An arginine on a surface loop marked out this site on the C-terminal domain of a Bacillota protein annotated as containing a Spo0A sporulation initiation factor domain. Beside it lay a helical face rich in phenylalanine and valine. The binder was a nanobody, numbered here sequentially along its chain. All structures and changes in binding were computed, not measured.

Target sequence: MTKTERTIYALVGPVRYNTLSFSLAIDTAMELLFVRKIAMDDIRVTRDIYAPTAARLGKTTTAVSRQIVRLCNLCWDTMQDTGEVEQYIGKPIRDLRAPNEMIFYLAFFVHFDQPFYRVVQNVPALLF

Starting nanobody: EVQLVESGGGLVQPGGSLRLSCAASGFTFSNAFMSWVRQAPGKGLEWVSYISDDSDIINYADSVKGRFTISRDNSKNTLYLQMNSLRAEDTASYYCARVNIAQKSIDVWGQGTLVTVSS

Co-folded model of the target and the binder:
Amino acid sequence: MTKTERTIYALVGPVRYNTLSFSLAIDTAMELLFVRKIAMDDIRVTRDIYAPTAARLGKTTTAVSRQIVRLCNLCWDTMQDTGEVEQYIGKPIRDLRAPNEMIFYLAFFVHFDQPFYRVVQNVPALLF
Amino acid sequence: EVQLVESGGGLVQPGGSLRLSCAASGFTFSNAFMSWVRQAPGKGLEWVSYISDDSDIINYADSVKGRFTISRDNSKNTLYLQMNSLRAEDTASYYCARVNIAQKSIDVWGQGTLVTVSS
């Protein structure tokens, strides 16, 4: 199991859904953000994450996006139900602005071993 | 095209106030972490302030704490810097900046707006 697969399993446990497309989507996001250094705000989720993931799996982009959105919503619902929103995301947010935000929250969590809002707490002025 | 356009700079006396605005376009402003950076004539860049996407995280350089207030209006795609109790050492070009939070760097700059504080 990859680090991403272990993280998904730890969060939602055994589910009846195939999690492979979701795991690959999160790994693709990490590649874009941390290897290719593309700004999160410049990532187009359908073009840059769903379509490449669908191509790798031999599935349509529509099928992959539906699967991923369902799992994003499941992660969110589970975090709320278990009181783990702050543990995975880093602050008690009330709602997601879009389901695909879960991809980025989990990409940061897997990469840094820290929740998103902890990682971004102090973006220092020394970046010049 | 990603753009940041600053406005509101000008000449002001010491002790005065100015409000800078930055209009953002070409990206989802409400998801972006933003910063103000300044450059005094003949000097290097100095980070001024930082604000998270939902304004829950706000930081200031020690040189401006208590005098400057960063804010944003996500419905208008606009970043603001309220500058009070201005001093001669605040004279600089002020840049609006989008933060690349994964790299902890600045990936989009505005053109800057000049603030001159003098008698």
């Amino acid at each position: 199991m990859t680090k991403t697969e272990r993280t998904i399993y730890a969060l939602v446990g055994p589910v009846r859904y195939n999690t492979l497309s979701f795991s690959l989507a999160i790994d693709t996001a990490m590649e874009l953000l941390f290897v290719r250094k593309i700004a999160m705000d410049d990532i187009r989720v359908t073009r840059d994450i769903y379509a490449p993931t669908a191509a790798r799996l031999g599935k349509t982009t529509t099928a992959v996006s539906r699967q991923i959105v369902r799992l994003c919503n499941l992660c969110w619902d589970t975090m709320q139900d278990t009181g783990e929103v702050e543990q995975y995301i880093g602050k008690p947010i009330r709602d997601l602005r879009a389901p695909n935000e879960m991809i980025f929250y989990l990409a940061f969590f897997v990469h840094f071993d820290q929740p998103f809002y902890r990682v971004v707490q102090n973006v220092p002025a020394l970046l010049f | 095209e990603v753009q940041l356009v600053e406005s509101g700079g000008g000449l002001v006396q010491p002790g005065g106030s100015l409000r800078l605005s930055c209009a953002a376009s070409g990206f989802t402003f409400s998801n972006a972490f933003m910063s103000w950076v300044r450059q005094a004539p003949g000097k290097g860049l100095e980070w001024v302030s930082y604000i998270s996407d939902d304004s829950d995280i706000i930081n200031y350089a020690d040189s401006v704490k208590g005098r400057f207030t960063i804010s944003r209006d996500n419905s208008k795609n606009t970043l603001y810097l309220q500058m009070n109790s201005l001093r001669a050492e605040d004279t600089a070009s002020y840049y609006c900046a989008r933060v690349n939070i994964a790299q902890k760097s600045i990936d989009v700059w505005g053109q800057g707006t000049l603030v001159t504080v003098s008698s």

The best design at any moment served as the reference, beginning with this one.

The first trial changed binder Asp53 to Glu in CDR2. The aspartate formed a salt bridge with target Arg97 and a hydrogen bond to target Tyr117. As a result of the edit, much predicted affinity was lost, and no reliable pose emerged. The charge was unchanged, so the extra methylene probably carried the carboxylate beyond the spot where it could serve both partners.

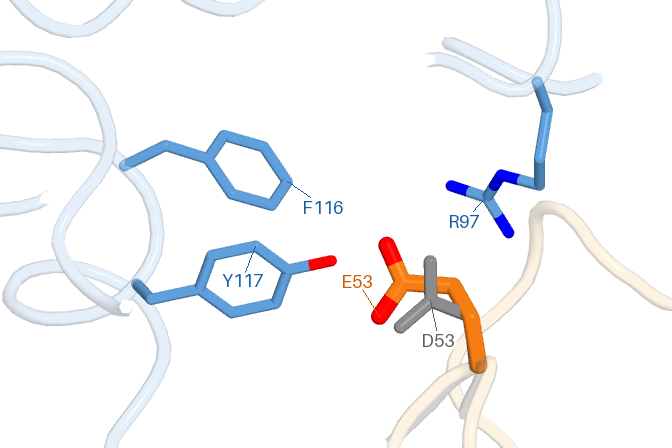
Asp53 to Glu, overlaid on the reference pose near target Arg97 and Tyr117, with the old side chain gray, the new one orange and target residues blue. Only one of the repeated predictions is pictured each time, with dashes for its possible hydrogen bonds; the text follows the consensus of the predictions, so the two can differ.

Next came Ala102 to Ser in CDR3, where the alanine rested against target Leu33 and Phe34. Predicted binding went down steeply, and the complex became uncertain. A hydroxyl among these nonpolar side chains may have given up water without finding a partner.

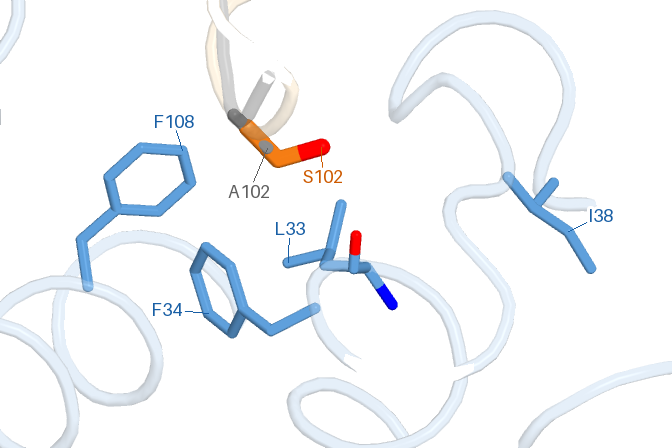
Ala102 to Ser, overlaid on the reference pose near target Leu33, Phe34 and Phe108.

Further along CDR3, Lys104 to Val replaced a side chain that only grazed target Val123 and Leu127. Computationally, this binder compared very unfavorably with the reference and could not be placed with confidence. Such faint contacts did not explain so large a loss.

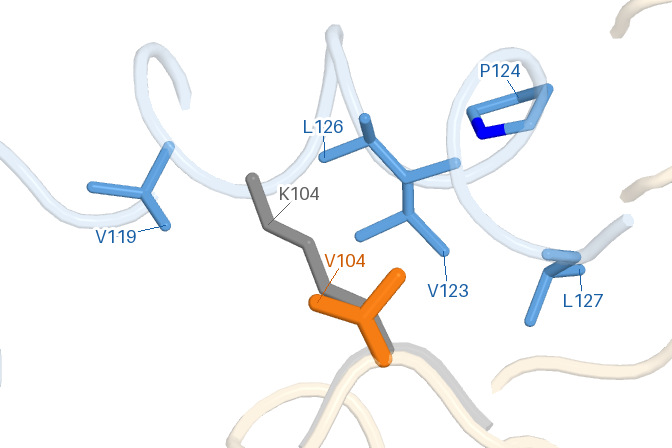
Lys104 to Val, with target Val123, Leu126 and Leu127.

Lys104 to Leu put a longer nonpolar residue beside the same target Val123 and Leu127. The model estimated that it greatly diminished binding, again without a dependable pose. Matching a greasy surface with a greasy side chain was apparently not enough here.

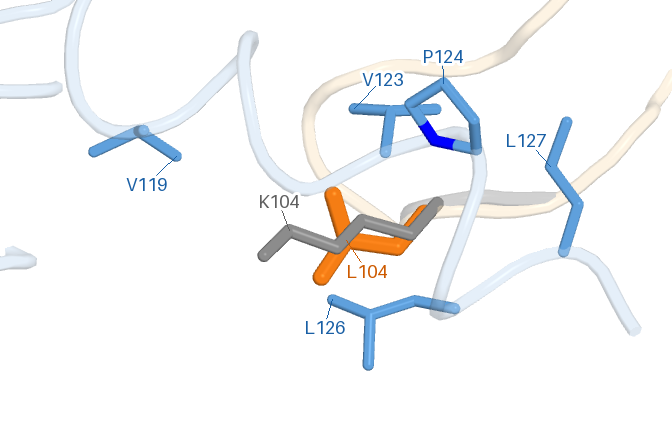
Lys104 to Leu, with target Val123, Leu126 and Leu127.

One trial combined Asp54 to Trp, Asn100 to Met and Ile101 to Met. Binder Asp54 paired with target Lys91, Asn100 lay against target Ala39, and Ile101 nestled among target Met40, Phe108, Phe116 and Val120. The computed verdict was a severe impairment, with no settled pose. Losing a salt bridge or crowding CDR3 could each have contributed, but the edits could not be separated.

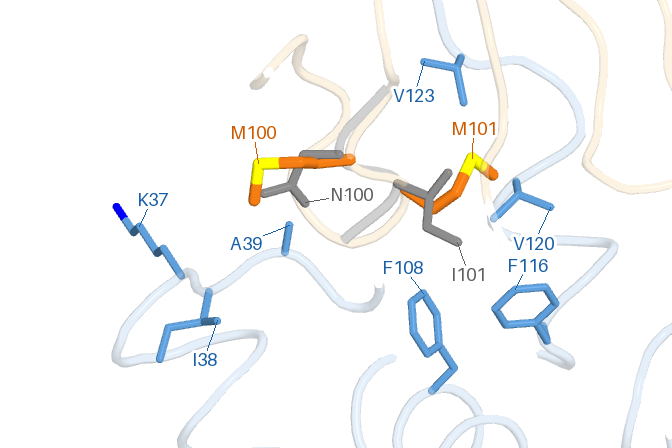
Ile101 to Met and Asn100 to Met, overlaid on the reference pose near target Ala39, Phe108, Phe116 and Val120.

Ile101 to Val, by itself, shortened the binder side chain held by target Met40, Phe108, Phe116 and Val120. Predicted affinity was gained, and the variant became the reference. Valine gave up Met40 but kept the others, while binder Ala102 now reached target Phe108. Removing a methyl group perhaps let the loop settle closer.

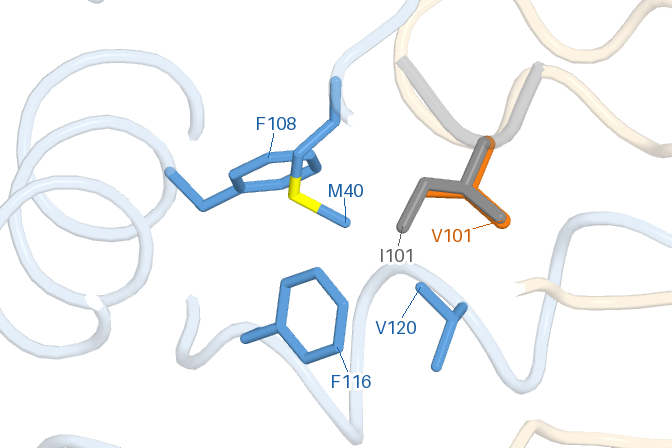
Ile101 to Val, with target Met40, Phe108, Phe116 and Val120.

In CDR1, Phe33 to Ile exchanged a ring that leaned on target Phe116 and Val120. Modelled binding went up, and the edit was carried forward. Isoleucine touched only Val120, and binder Lys104 lost contact with target Val123. However, binder Asp53 now packed against target Tyr117, and binder Ile57 against Val120. The smaller residue seemed to let CDR2 draw nearer to the helix.

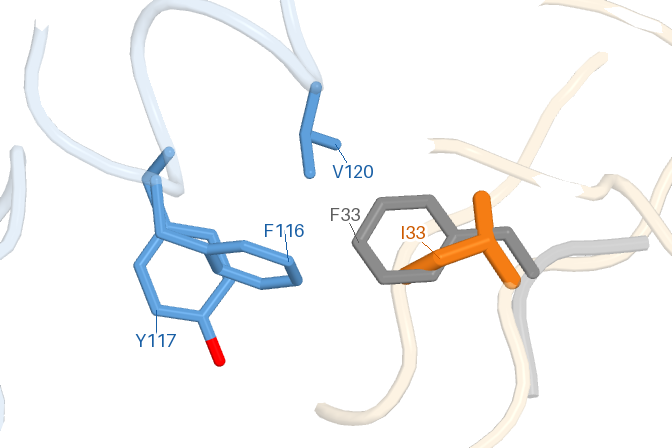
Phe33 to Ile, with target Phe116, Tyr117 and Val120.

Val101 to Ile then restored the original residue at a binder position now touching target Phe108 and Val120. In the calculation, this variant bound comparably to the reference, which kept its valine. Isoleucine added target Val123 to those contacts without clear benefit. Valine's earlier advantage may therefore have depended on having Phe33 nearby.

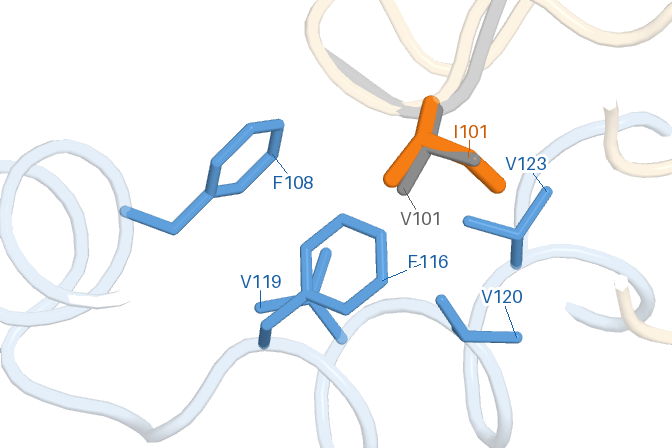
Val101 to Ile, with target Phe108, Val120 and Val123.

Thr28 to Tyr, Ala32 to Gly and Arg98 to His were tried together. The two CDR1 residues merely brushed target Asp41, whereas Arg98 in CDR3 lay against it and formed a salt bridge with target Asp42. The model estimated much diminished binding and offered no trustworthy pose. Histidine, shorter and mostly neutral, would be a poor partner for those acids, although the CDR1 edits may also have mattered.

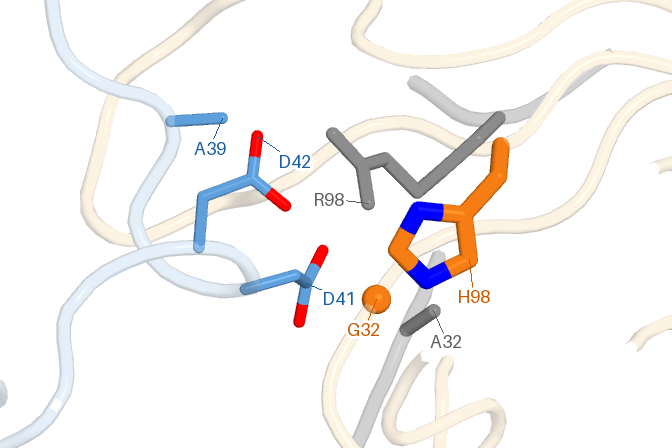
Arg98 to His and Ala32 to Gly, overlaid on the reference pose near target Asp41 and Asp42.

Another combination was Tyr50 to Asp, Asn59 to Arg and Arg98 to Tyr. In CDR2, Tyr50 hydrogen-bonded to the backbone of target Val120 and covered Val120, Val123 and Pro124, while Asn59 touched Pro124. Binder Arg98 engaged target Asp41 and Asp42. The prediction was a major impairment, with the pose unresolved. The set put charges against a nonpolar surface and took one away from an acidic patch, and either could have been costly.

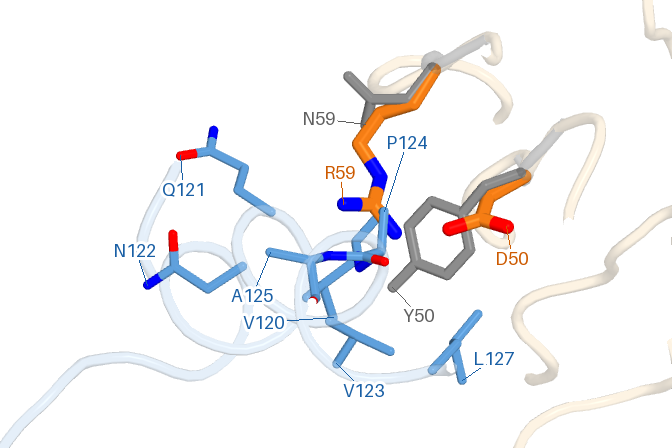
Tyr50 to Asp and Asn59 to Arg, overlaid on the reference pose near target Val120, Val123 and Pro124.

Asn31 to Asp altered a CDR1 residue that hydrogen-bonded to target Arg97. Predicted affinity fell sharply as a result, and no convincing complex formed in the model. An acid might seem a natural partner for arginine, but target Asp41 and Glu101 were also nearby and may have repelled it.

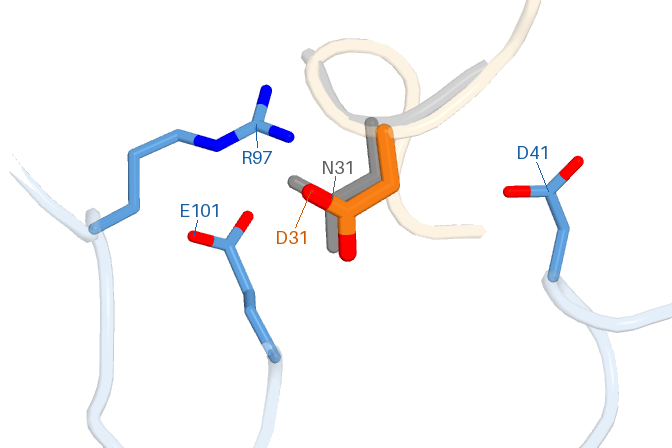
Asn31 to Asp, overlaid on the reference pose near target Asp41, Arg97 and Glu101.

Val101 to Asn placed an amide where the binder's valine met target Phe108 and Val120. Computed binding dropped a long way, leaving the pose in doubt. Since both valine and isoleucine had been accommodated, the likely problem was burying a polar group in a hydrophobic hollow.

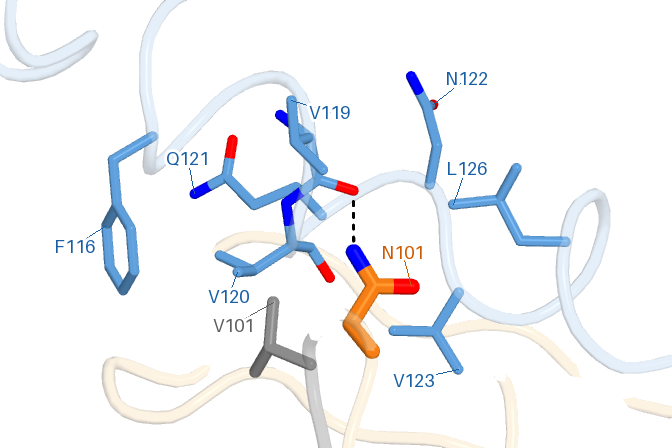
Val101 to Asn, with target Phe116, Val120 and Val123.

Lys104 to Pro revisited a binder lysine that by now lay against target Phe112 and Leu126. Computationally, the variant bound favorably compared with the reference and replaced it. Proline contacted target Val123, Leu126 and Leu127, and binder Val101 gained Val123, although binder Ala102 let go of target Leu33. Given the results with valine and leucine, proline's restriction of the backbone was a likelier cause than its nonpolar character alone. Those earlier trials had, however, used a different reference.

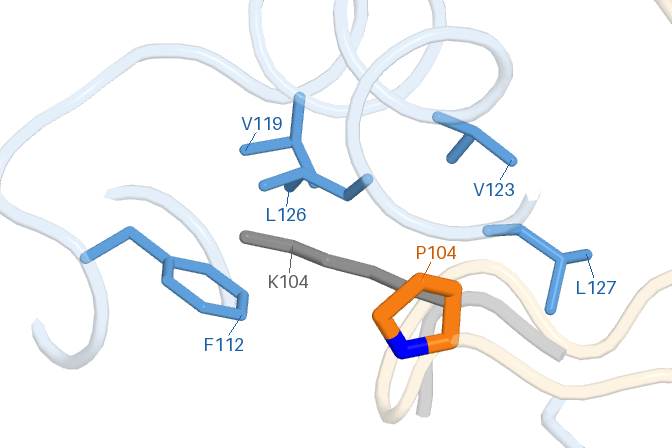
Lys104 to Pro, with target Phe112, Val123, Leu126 and Leu127.

Next door, Ser105 to Tyr enlarged a binder residue that scarcely reached target Leu127. The model estimated a large fall in binding and could not position the nanobody reliably. The contacts gave little explanation, though the ring may not have fitted beside the loop.

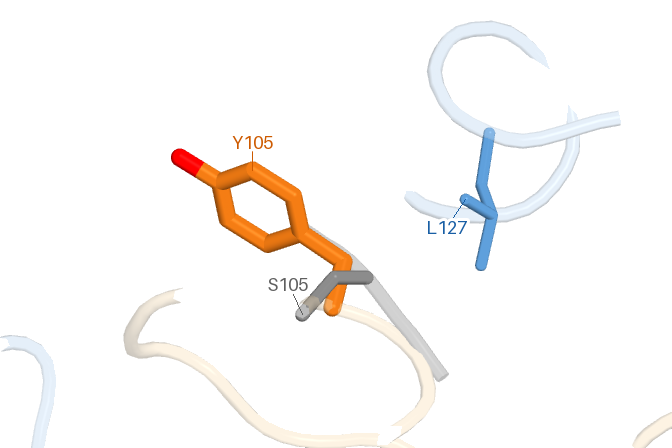
Ser105 to Tyr, overlaid on the reference pose near target Leu127.

Asn31 to Tyr, Gln103 to Val and Ile106 to Val were made together. Binder Asn31 hydrogen-bonded to target Arg97, Gln103 bonded to the backbone of target Leu33 and touched target Lys37, and Ile106 rested on target Phe128. The set was a predicted improvement, and all three edits entered the reference. Tyr31 packed against Arg97, Val103 kept Lys37, and Val106 had no consistent target contact. An aromatic ring can lie favorably against arginine without adding charge, but no edit could be credited individually. The lost hydrogen bonds were apparently dispensable in this combination.

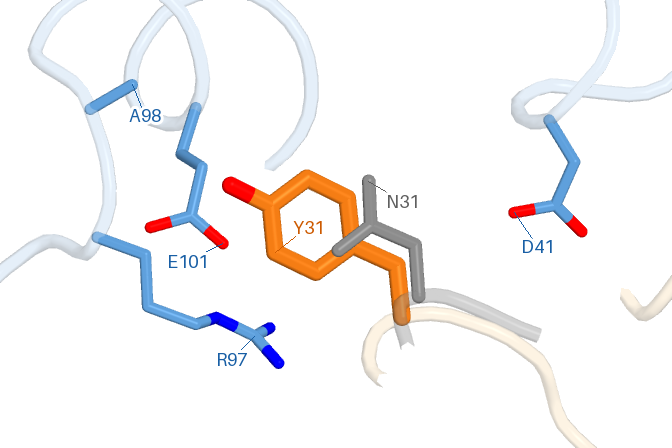
Asn31 to Tyr, with target Asp41, Arg97 and Glu101.

Tyr31 to Asn was then combined with Arg98 to Ala and Val99 to Met. Binder Tyr31 lay on target Arg97, Arg98 now formed salt bridges with target Asp41 and Asp42, and Val99 skimmed target Val123 and Leu127. Much predicted affinity was lost, along with any well-defined pose. Asparagine had been tolerated at position 31 before, so suspicion fell more on the missing arginine or the longer methionine. Every set that replaced Arg98 fared badly, but none isolated it.

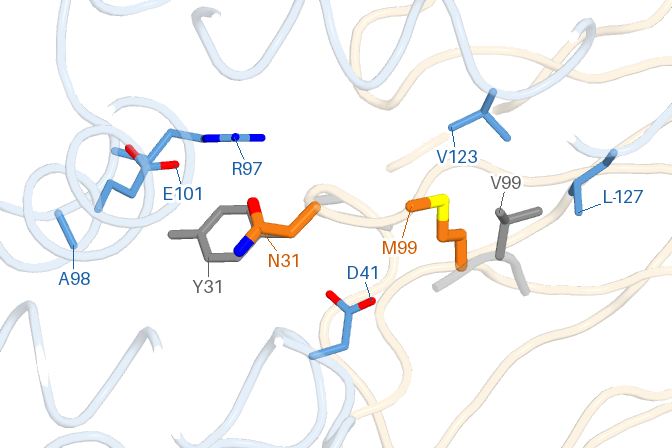
Val99 to Met and Tyr31 to Asn, overlaid on the reference pose near target Arg97, Val123 and Leu127.

The best design overall carried Asn31 to Tyr, Phe33 to Ile, Ile101 to Val, Gln103 to Val, Lys104 to Pro and Ile106 to Val. It was predicted to bind far better than the starting nanobody, through a confidently modelled interface.

Final nanobody: EVQLVESGGGLVQPGGSLRLSCAASGFTFSYAIMSWVRQAPGKGLEWVSYISDDSDIINYADSVKGRFTISRDNSKNTLYLQMNSLRAEDTASYYCARVNVAVPSVDVWGQGTLVTVSS

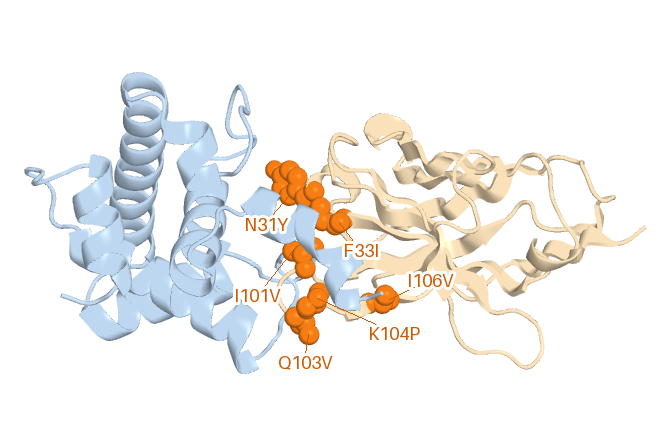
The whole final complex, with the target pale blue, the binder pale orange and side chains that differ from the start as orange spheres.

Taken together, the predictions favored compact nonpolar residues over the target's hydrophobic face. That meant Ile33 on target Val120, Val101 or isoleucine against target Phe108 and Val120, Ala102 by target Phe34, and Pro104 against target Val123 and Leu127. Binder Tyr50 covered target Val120 to Pro124, and framework Trp47 met target Phe128.

Around this core, the favored designs kept complementary charges: Asp53 for target Arg97, Asp54 and Asp56 for target Lys91, and Arg98 for target Asp41 and Asp42. Of these, only Asp53 was tested alone. Binder position 31 suited a neutral residue beside target Arg97, with tyrosine in the best design. The predictions argued against lengthening Asp53, placing an acid at binder position 31, introducing polar groups at 101 or 102, using valine or leucine at 104, and putting a bulky ring at 105.